# Mutating a minibinder against a streptococcal MarR regulator

The target, a MarR family transcriptional regulator from Streptococcus: MNSIRKQFSDLYDKALIRYQTSPLRSTDFPDMSANEEHYIDILYGLGQTTLTEFSEKAKISKPAATRIIHAFLKKGYLEKTPSQTDKRVFYLELIPDLQEHCRKNFQLADTIFSDMLLVLTEEERDQLSYLITKVNKEFDA

The starting minibinder, 66 residues long: SGEYMILMFYKDFYIAYDALFGSQLNDEEKEAMKQMKEIFDEAEKNGYSNVNEKTLKRLSDLRKKL

Predicted structure:
Amino acid sequence: MNSIRKQFSDLYDKALIRYQTSPLRSTDFPDMSANEEHYIDILYGLGQTTLTEFSEKAKISKPAATRIIHAFLKKGYLEKTPSQTDKRVFYLELIPDLQEHCRKNFQLADTIFSDMLLVLTEEERDQLSYLITKVNKEFDA
Amino acid sequence: SGEYMILMFYKDFYIAYDALFGSQLNDEEKEAMKQMKEIFDEAEKNGYSNVNEKTLKRLSDLRKKL
Repeated sequence: MNSIRKQFSDLYDKALIRYQTSPLRSTDFPDMSANEEHYIDILYGLGQTTLTEFSEKAKISKPAATRIIHAFLKKGYLEKTPSQTDKRVFYLELIPDLQEHCRKNFQLADTIFSDMLLVLTEEERDQLSYLITKVNKEFDA
Repeated sequence: SGEYMILMFYKDFYIAYDALFGSQLNDEEKEAMKQMKEIFDEAEKNGYSNVNEKTLKRLSDLRKKL
């Protein structure tokens, strides 16, 4: 069964290489560590959020989340605004430039996968979508 | 920079490859998958603080065995 496993591996390699070498990838925050990127990615997905929501989504303690948020505020990655309805609540949001950085990189990844599917006909793409959906419904993690 | 997203590409590959082909692997391939899983688990445990270019090189080498 070399062909299917080999083709899957090769396709993923092609997607990764295209991502790594694309001039469309944002380089606006080149010194960000993988640790920072992980938490920035979570904050990007949440949009405007709270410390509690961030802590829960990141699966870390509130003290650990507080330390991360404090560091990001000091670096200027986050904006903090008080809630209009509960003065004890503050909302957190990535600065616009960092949101755009994340958006560019996520869109690049999505575009690479959608571009790979353009070698298929519309009918073939529909069949692939059906098969993937079927596997997702029947596979129990 | 950008190492987190590259690591996520390898993790997504691992998850899908194991689900589709895990029962078909020989011993060398199973060992490569085990080592990749260990890298992902360690990275997650440490908040990705230990992820660097050496980590990605190891993943690349392990993937080539598959």

At the site, the binder's first helix lies along a helical stretch of the target bearing Arg5, Phe8, Tyr12, Leu16 and Tyr19. Its N-terminal end and a loop meet a second target patch, around Ala34, Glu37 and His38. All structures and binding outcomes here come from computation, not experiment.

## F21R

Q: Could F21R cost the binder some predicted grip?

A: Yes, the modelled grip loosens. Binder Phe21 rests against target Ile4, Arg5 and Phe8, whereas the mutant cannot be placed reliably. A positive charge probably suits neither the hydrophobic neighbours nor Arg5. The starting sequence remains the working design.

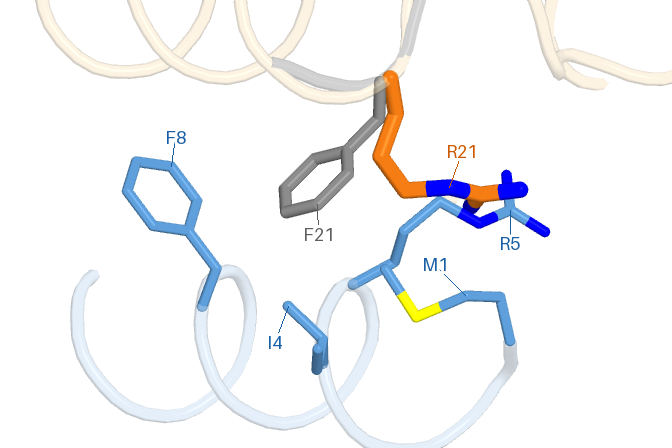
F21R overlaid on the earlier pose, with the old side chain gray, the new one orange, and target Met1, Ile4, Arg5 and Phe8 blue. Throughout, dashed lines are the polar contacts of just the one model drawn; the description keeps to bonds found in a majority of the models.

## Y4H/F21Y

Q: Does Y4H/F21Y reduce the computed hold?

A: Yes, the predicted hold is reduced, and both mutations are dropped. Binder Tyr4 contacts target Ala34, Glu37, His38 and Asp41, hydrogen-bonding to His38. The mutant has no dependable pose. Either the smaller ring at position 4 or the added hydroxyl at 21 could be responsible.

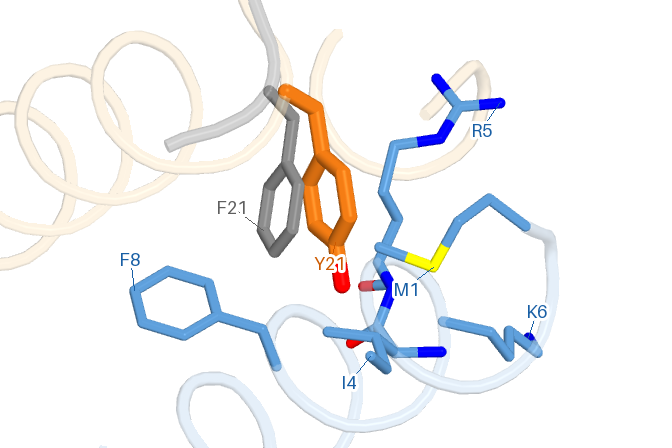
F21Y overlaid on the earlier pose, near target Ile4, Arg5 and Phe8.

## Q24L

Q: How does Q24L compare with the working design in predicted affinity?

A: It comes out ahead in the model and is adopted. Binder Leu24, like the glutamine, only grazes target Arg5, so local contacts do not explain the gain. Elsewhere, the backbone of binder Glu3 gains a hydrogen bond to target Glu37.

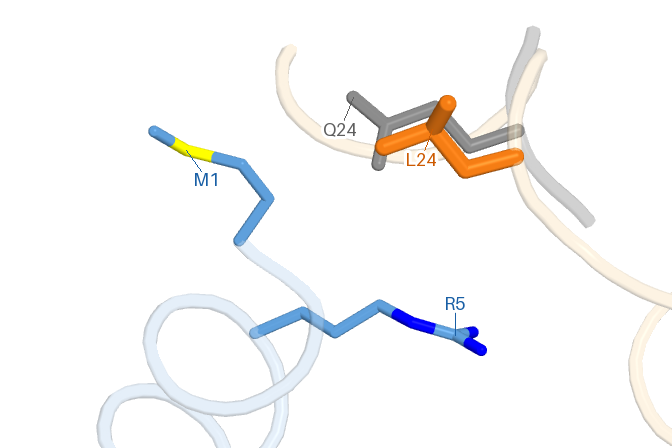
Q24L beside target Met1 and Arg5.

## Y17F

Q: Is the design expected to bind worse after Y17F?

A: Yes, predicted binding is worse, so binder Tyr17 stays. Either ring lies against target Arg5 and Phe8. The backbone of binder Leu66 gains a hydrogen bond to Arg5, but binder Glu3 and Arg63 lose theirs to target Glu37 and Ser9, respectively. The hydroxyl may help seat the binder.

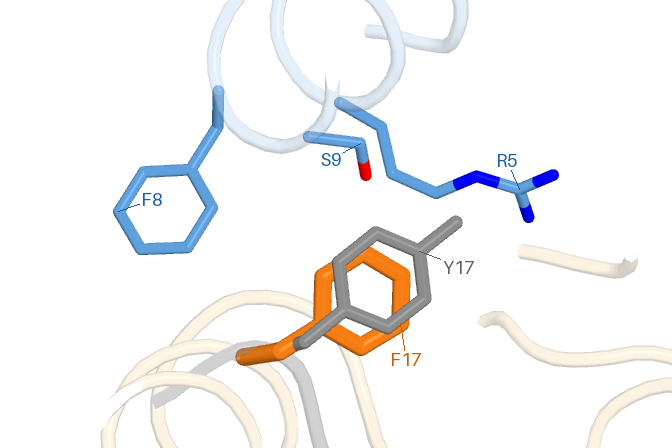
Y17F with target Arg5, Phe8 and Ser9.

## L24E

Q: Could L24E loosen the modelled grip?

A: Yes, the predicted grip slackens, and binder Leu24 stays. Glutamate makes fuller contact with target Arg5 but forms no salt bridge, while binder Glu3 loses its backbone bond to target Glu37. A nearby opposite charge is apparently not enough.

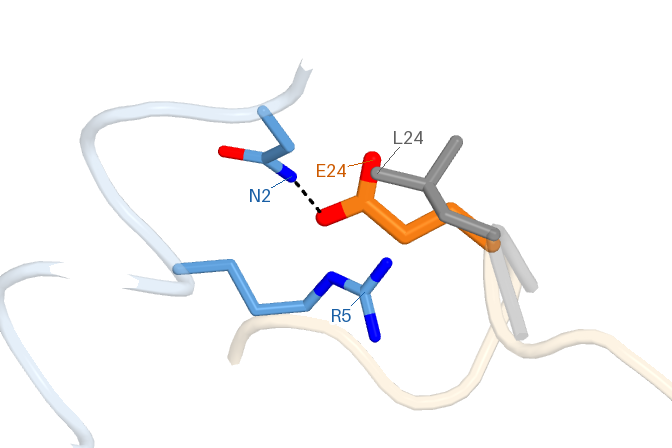
L24E near target Asn2 and Arg5.

## F13D

Q: Does F13D weaken the predicted hold?

A: Yes, the computed hold falls sharply, and the mutation is discarded. Binder Phe13 covers target Phe8, Ser9 and Tyr12; with aspartate, no trustworthy arrangement emerges. A short, charged side chain is probably a poor substitute between aromatic rings.

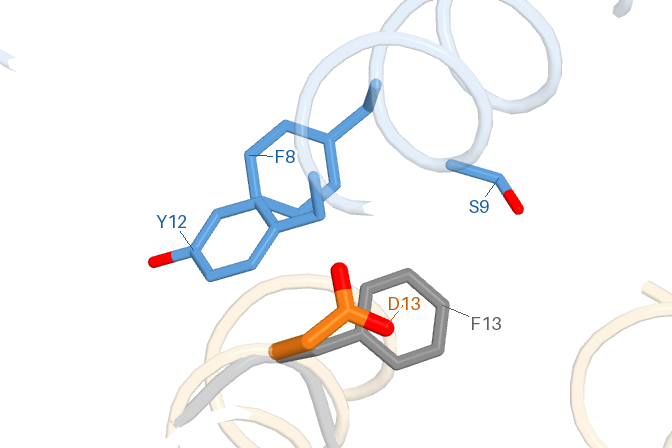
F13D overlaid on the earlier pose, with target Phe8, Ser9 and Tyr12.

## I6F

Q: Where does I6F stand against the working design in computed affinity?

A: It is predicted to fall far short, so binder Ile6 stays. Isoleucine nestles against target Leu16 and Gln20, while the mutant's placement is uncertain. Both side chains are hydrophobic, suggesting that the rigid ring's size or shape is the problem.

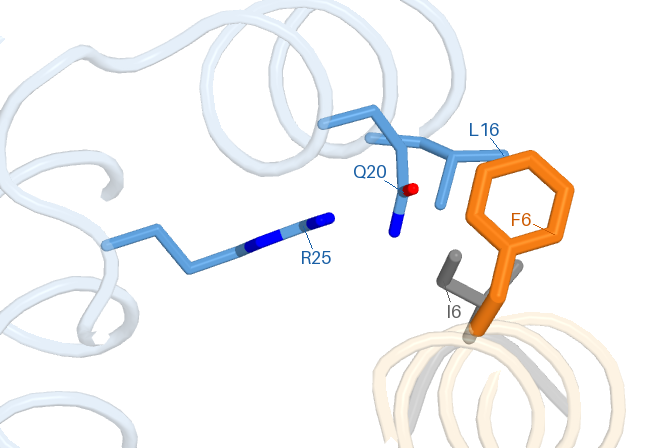
I6F among target Leu16, Gln20 and Arg25.

## G47H

Q: Does G47H make a worse binder in the model?

A: No, predicted binding improves, and His47 joins the working design. It keeps glycine's backbone hydrogen bond to target Asn35 and adds a ring against target Tyr39, plausibly extending the interface. The backbone of binder Ser1 also gains hydrogen bonds to target Arg25 and Glu37.

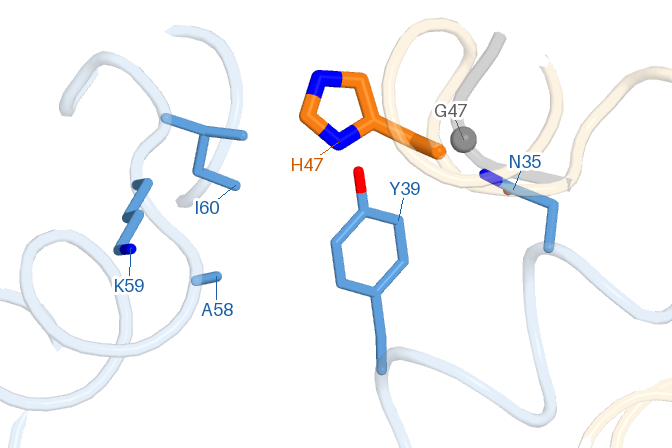
G47H near target Asn35, Tyr39 and Ile60.

## Y4K/A16D

Q: Could Y4K/A16D cost some computed grip?

A: Yes, the predicted grip loosens greatly, and neither mutation is kept. Binder Tyr4 lies across the patch around target His38, and binder Ala16 touches target Phe8. The mutant finds no convincing pose. Losing the ring, placing a charge against Phe8, or both could explain this.

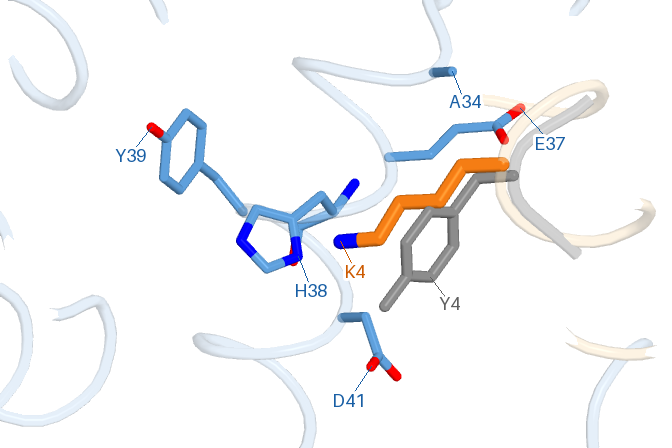
Y4K overlaid on the earlier pose, with target Ala34, Glu37, His38 and Asp41.

## F9M/D12G

Q: Does F9M/D12G reduce the modelled hold?

A: No, the predicted hold becomes firmer, and both mutations carry forward. Binder Met9 retains phenylalanine's contacts with target Leu16 and Tyr19, gives up target Ala109, and gains a backbone hydrogen bond to target Tyr12, as does binder Phe13. Binder position 12 only brushes Tyr12 before and after, while binder Ile6 shifts from Leu16 to Tyr19. Flexible methionine or removal of the aspartate may let Tyr12 settle closer, but their effects cannot be separated.

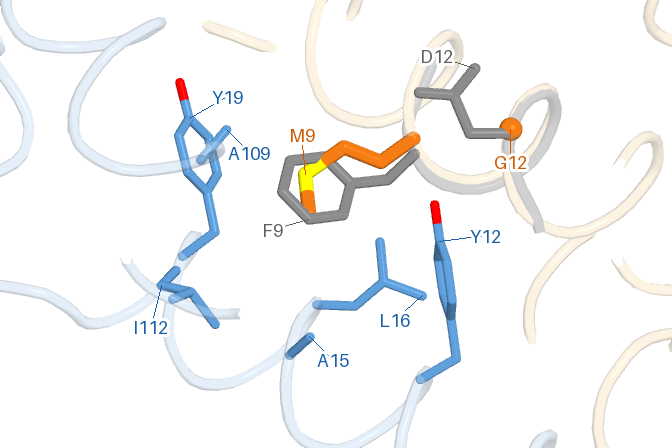
F9M/D12G with target Tyr12, Leu16, Tyr19 and Ala109.

## A16I

Q: How does the expected affinity of A16I compare with the working design's?

A: The predictions match closely, so binder Ala16 stays. Both side chains touch target Phe8, and the extra bulk finds no new partner. Binder Ser1 loses a backbone hydrogen bond with target Pro30.

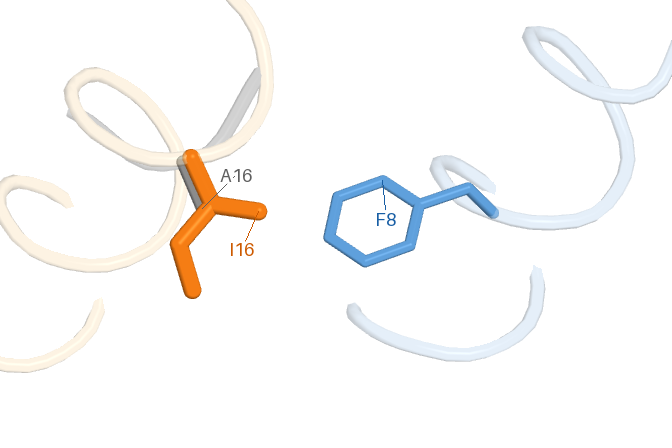
A16I beside target Phe8.

## F21Y/H47F

Q: Is predicted binding worse after F21Y/H47F?

A: Yes, far worse in the model, and the pair is dropped. Binder Tyr21 keeps the old ring's contacts and hydrogen-bonds to the backbone of target Ile4 and Arg5. Binder Phe47 keeps the backbone bond to target Asn35 and leans on target Tyr39 and Ile60, but lacks the hydrogen bond His47 now makes to Tyr39. Binder Leu24 leaves target Met1, and binder Arg63 rests on target Ser9 but loses salt bridges to target Asp10 and Asp13. These losses may outweigh the gains, though neither mutation can be singled out.

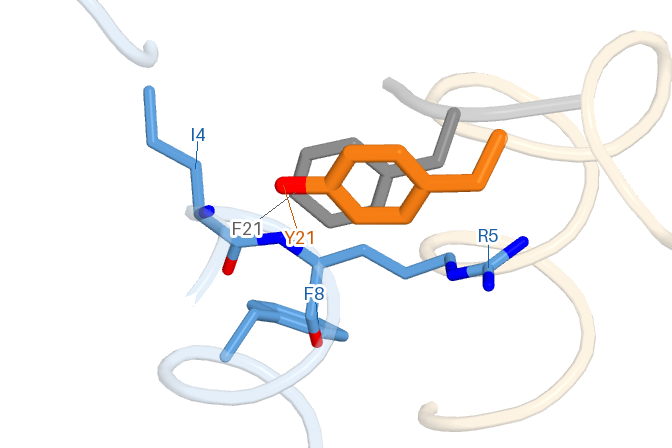
F21Y with target Ile4, Arg5 and Phe8.

## L25Y

Q: Could L25Y weaken the expected grip?

A: Yes, the computed grip loosens, so binder Leu25 stays. Leucine sits against target Arg5, which tyrosine hardly reaches, perhaps because the ring fits poorly. Binder Tyr17 loses a hydrogen bond to Arg5, and binder Ser1 trades its bond with target Pro30 for simple contact. Gains elsewhere, including a backbone bond from binder Leu24 to Arg5, apparently do not compensate.

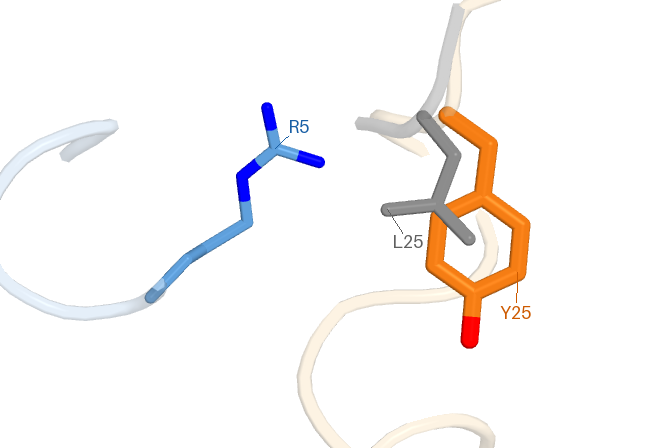
L25Y beside target Arg5.

## Y48D

Q: Does Y48D lessen the predicted hold?

A: Yes, the modelled hold is greatly reduced, and binder Tyr48 stays. Its ring lies against target Ala34 and His38, whereas the mutant has no reliable placement. Aspartate probably cannot cover that surface and may be repelled by nearby target acids.

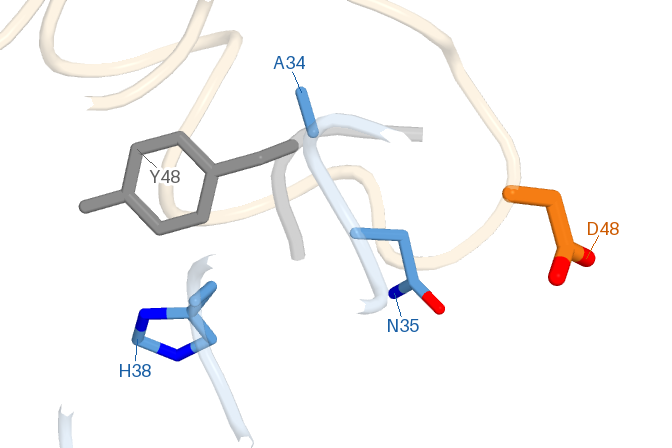
Y48D overlaid on the earlier pose, with target Ala34, Asn35 and His38.

## E3A

Q: How does E3A compare with the working design in modelled affinity?

A: It is predicted to be about level and is not adopted. Binder Glu3 now only skims target Glu37. Alanine hydrogen-bonds to that residue through its backbone, suggesting the glutamate side chain contributes little.

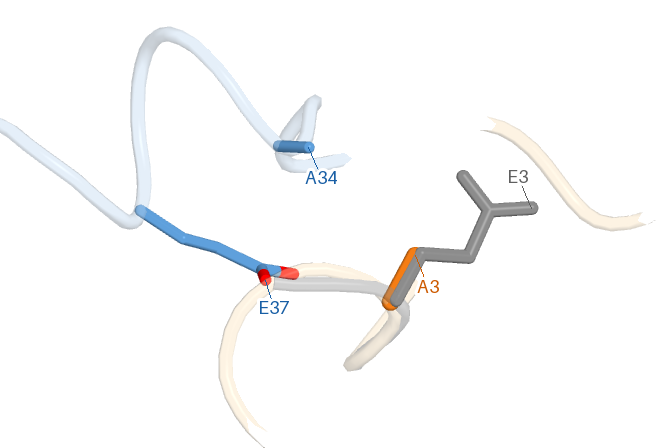
E3A near target Ala34 and Glu37.

## A16I/D27E

Q: Is the design a worse predicted binder after A16I/D27E?

A: No, computed binding is about the same, and the working design stands. Binder position 16 still touches target Phe8, and neither acid at binder position 27 makes lasting target contact. Binder Ser1 gains contacts with target Phe29 and Pro30, while binder Glu3 approaches the like-charged target Glu37.

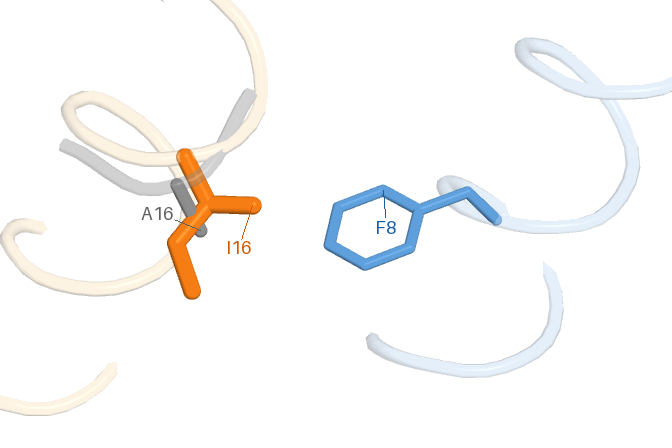
A16I next to target Phe8.

## The resulting design

The best design combines Q24L, G47H and F9M/D12G. It is predicted to bind far better than the start, with a confidently modelled interface.

Its sequence: SGEYMILMMYKGFYIAYDALFGSLLNDEEKEAMKQMKEIFDEAEKNHYSNVNEKTLKRLSDLRKKL

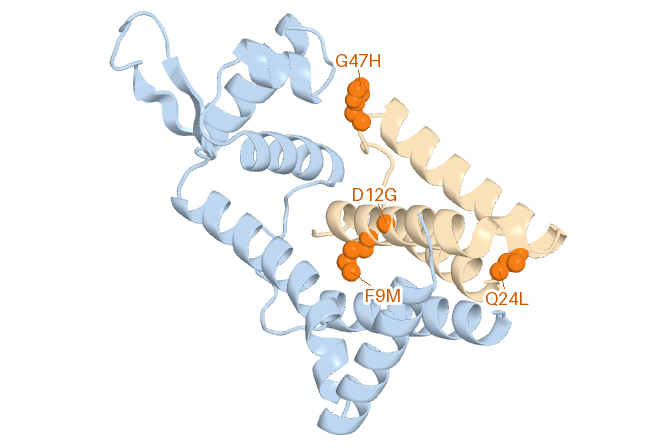
The whole final complex, with the target pale blue, the binder pale orange, and side chains that differ from the start as orange spheres.

## What this target wants

The predictions favor a largely hydrophobic binder helix, with Phe13, Tyr17 and Phe21 around target Phe8, Ile6 near target Gln20, and leucines at 24 and 25 near target Met1 and Arg5. Binder Met9 and Gly12 are supported only as a pair.

At the second patch, they favor binder Tyr48 against target Ala34 and His38, and binder His47 reaching target Tyr39. Binder Tyr4 also looks valuable, although it is never changed alone. Salt bridges from binder Glu29 to target Arg5, and from binder Arg63 to target Asp10 and Asp13, appear in the model but are not tested directly.

The predictions disfavor charged replacements for the binder's rings at 13, 21 and 48, bulky rings at 6 and 25, glutamate at 24, and removal of the hydroxyl at 17. Alanine at 3, isoleucine at 16 and glutamate at 27 appear tolerated but bring no clear predicted gain.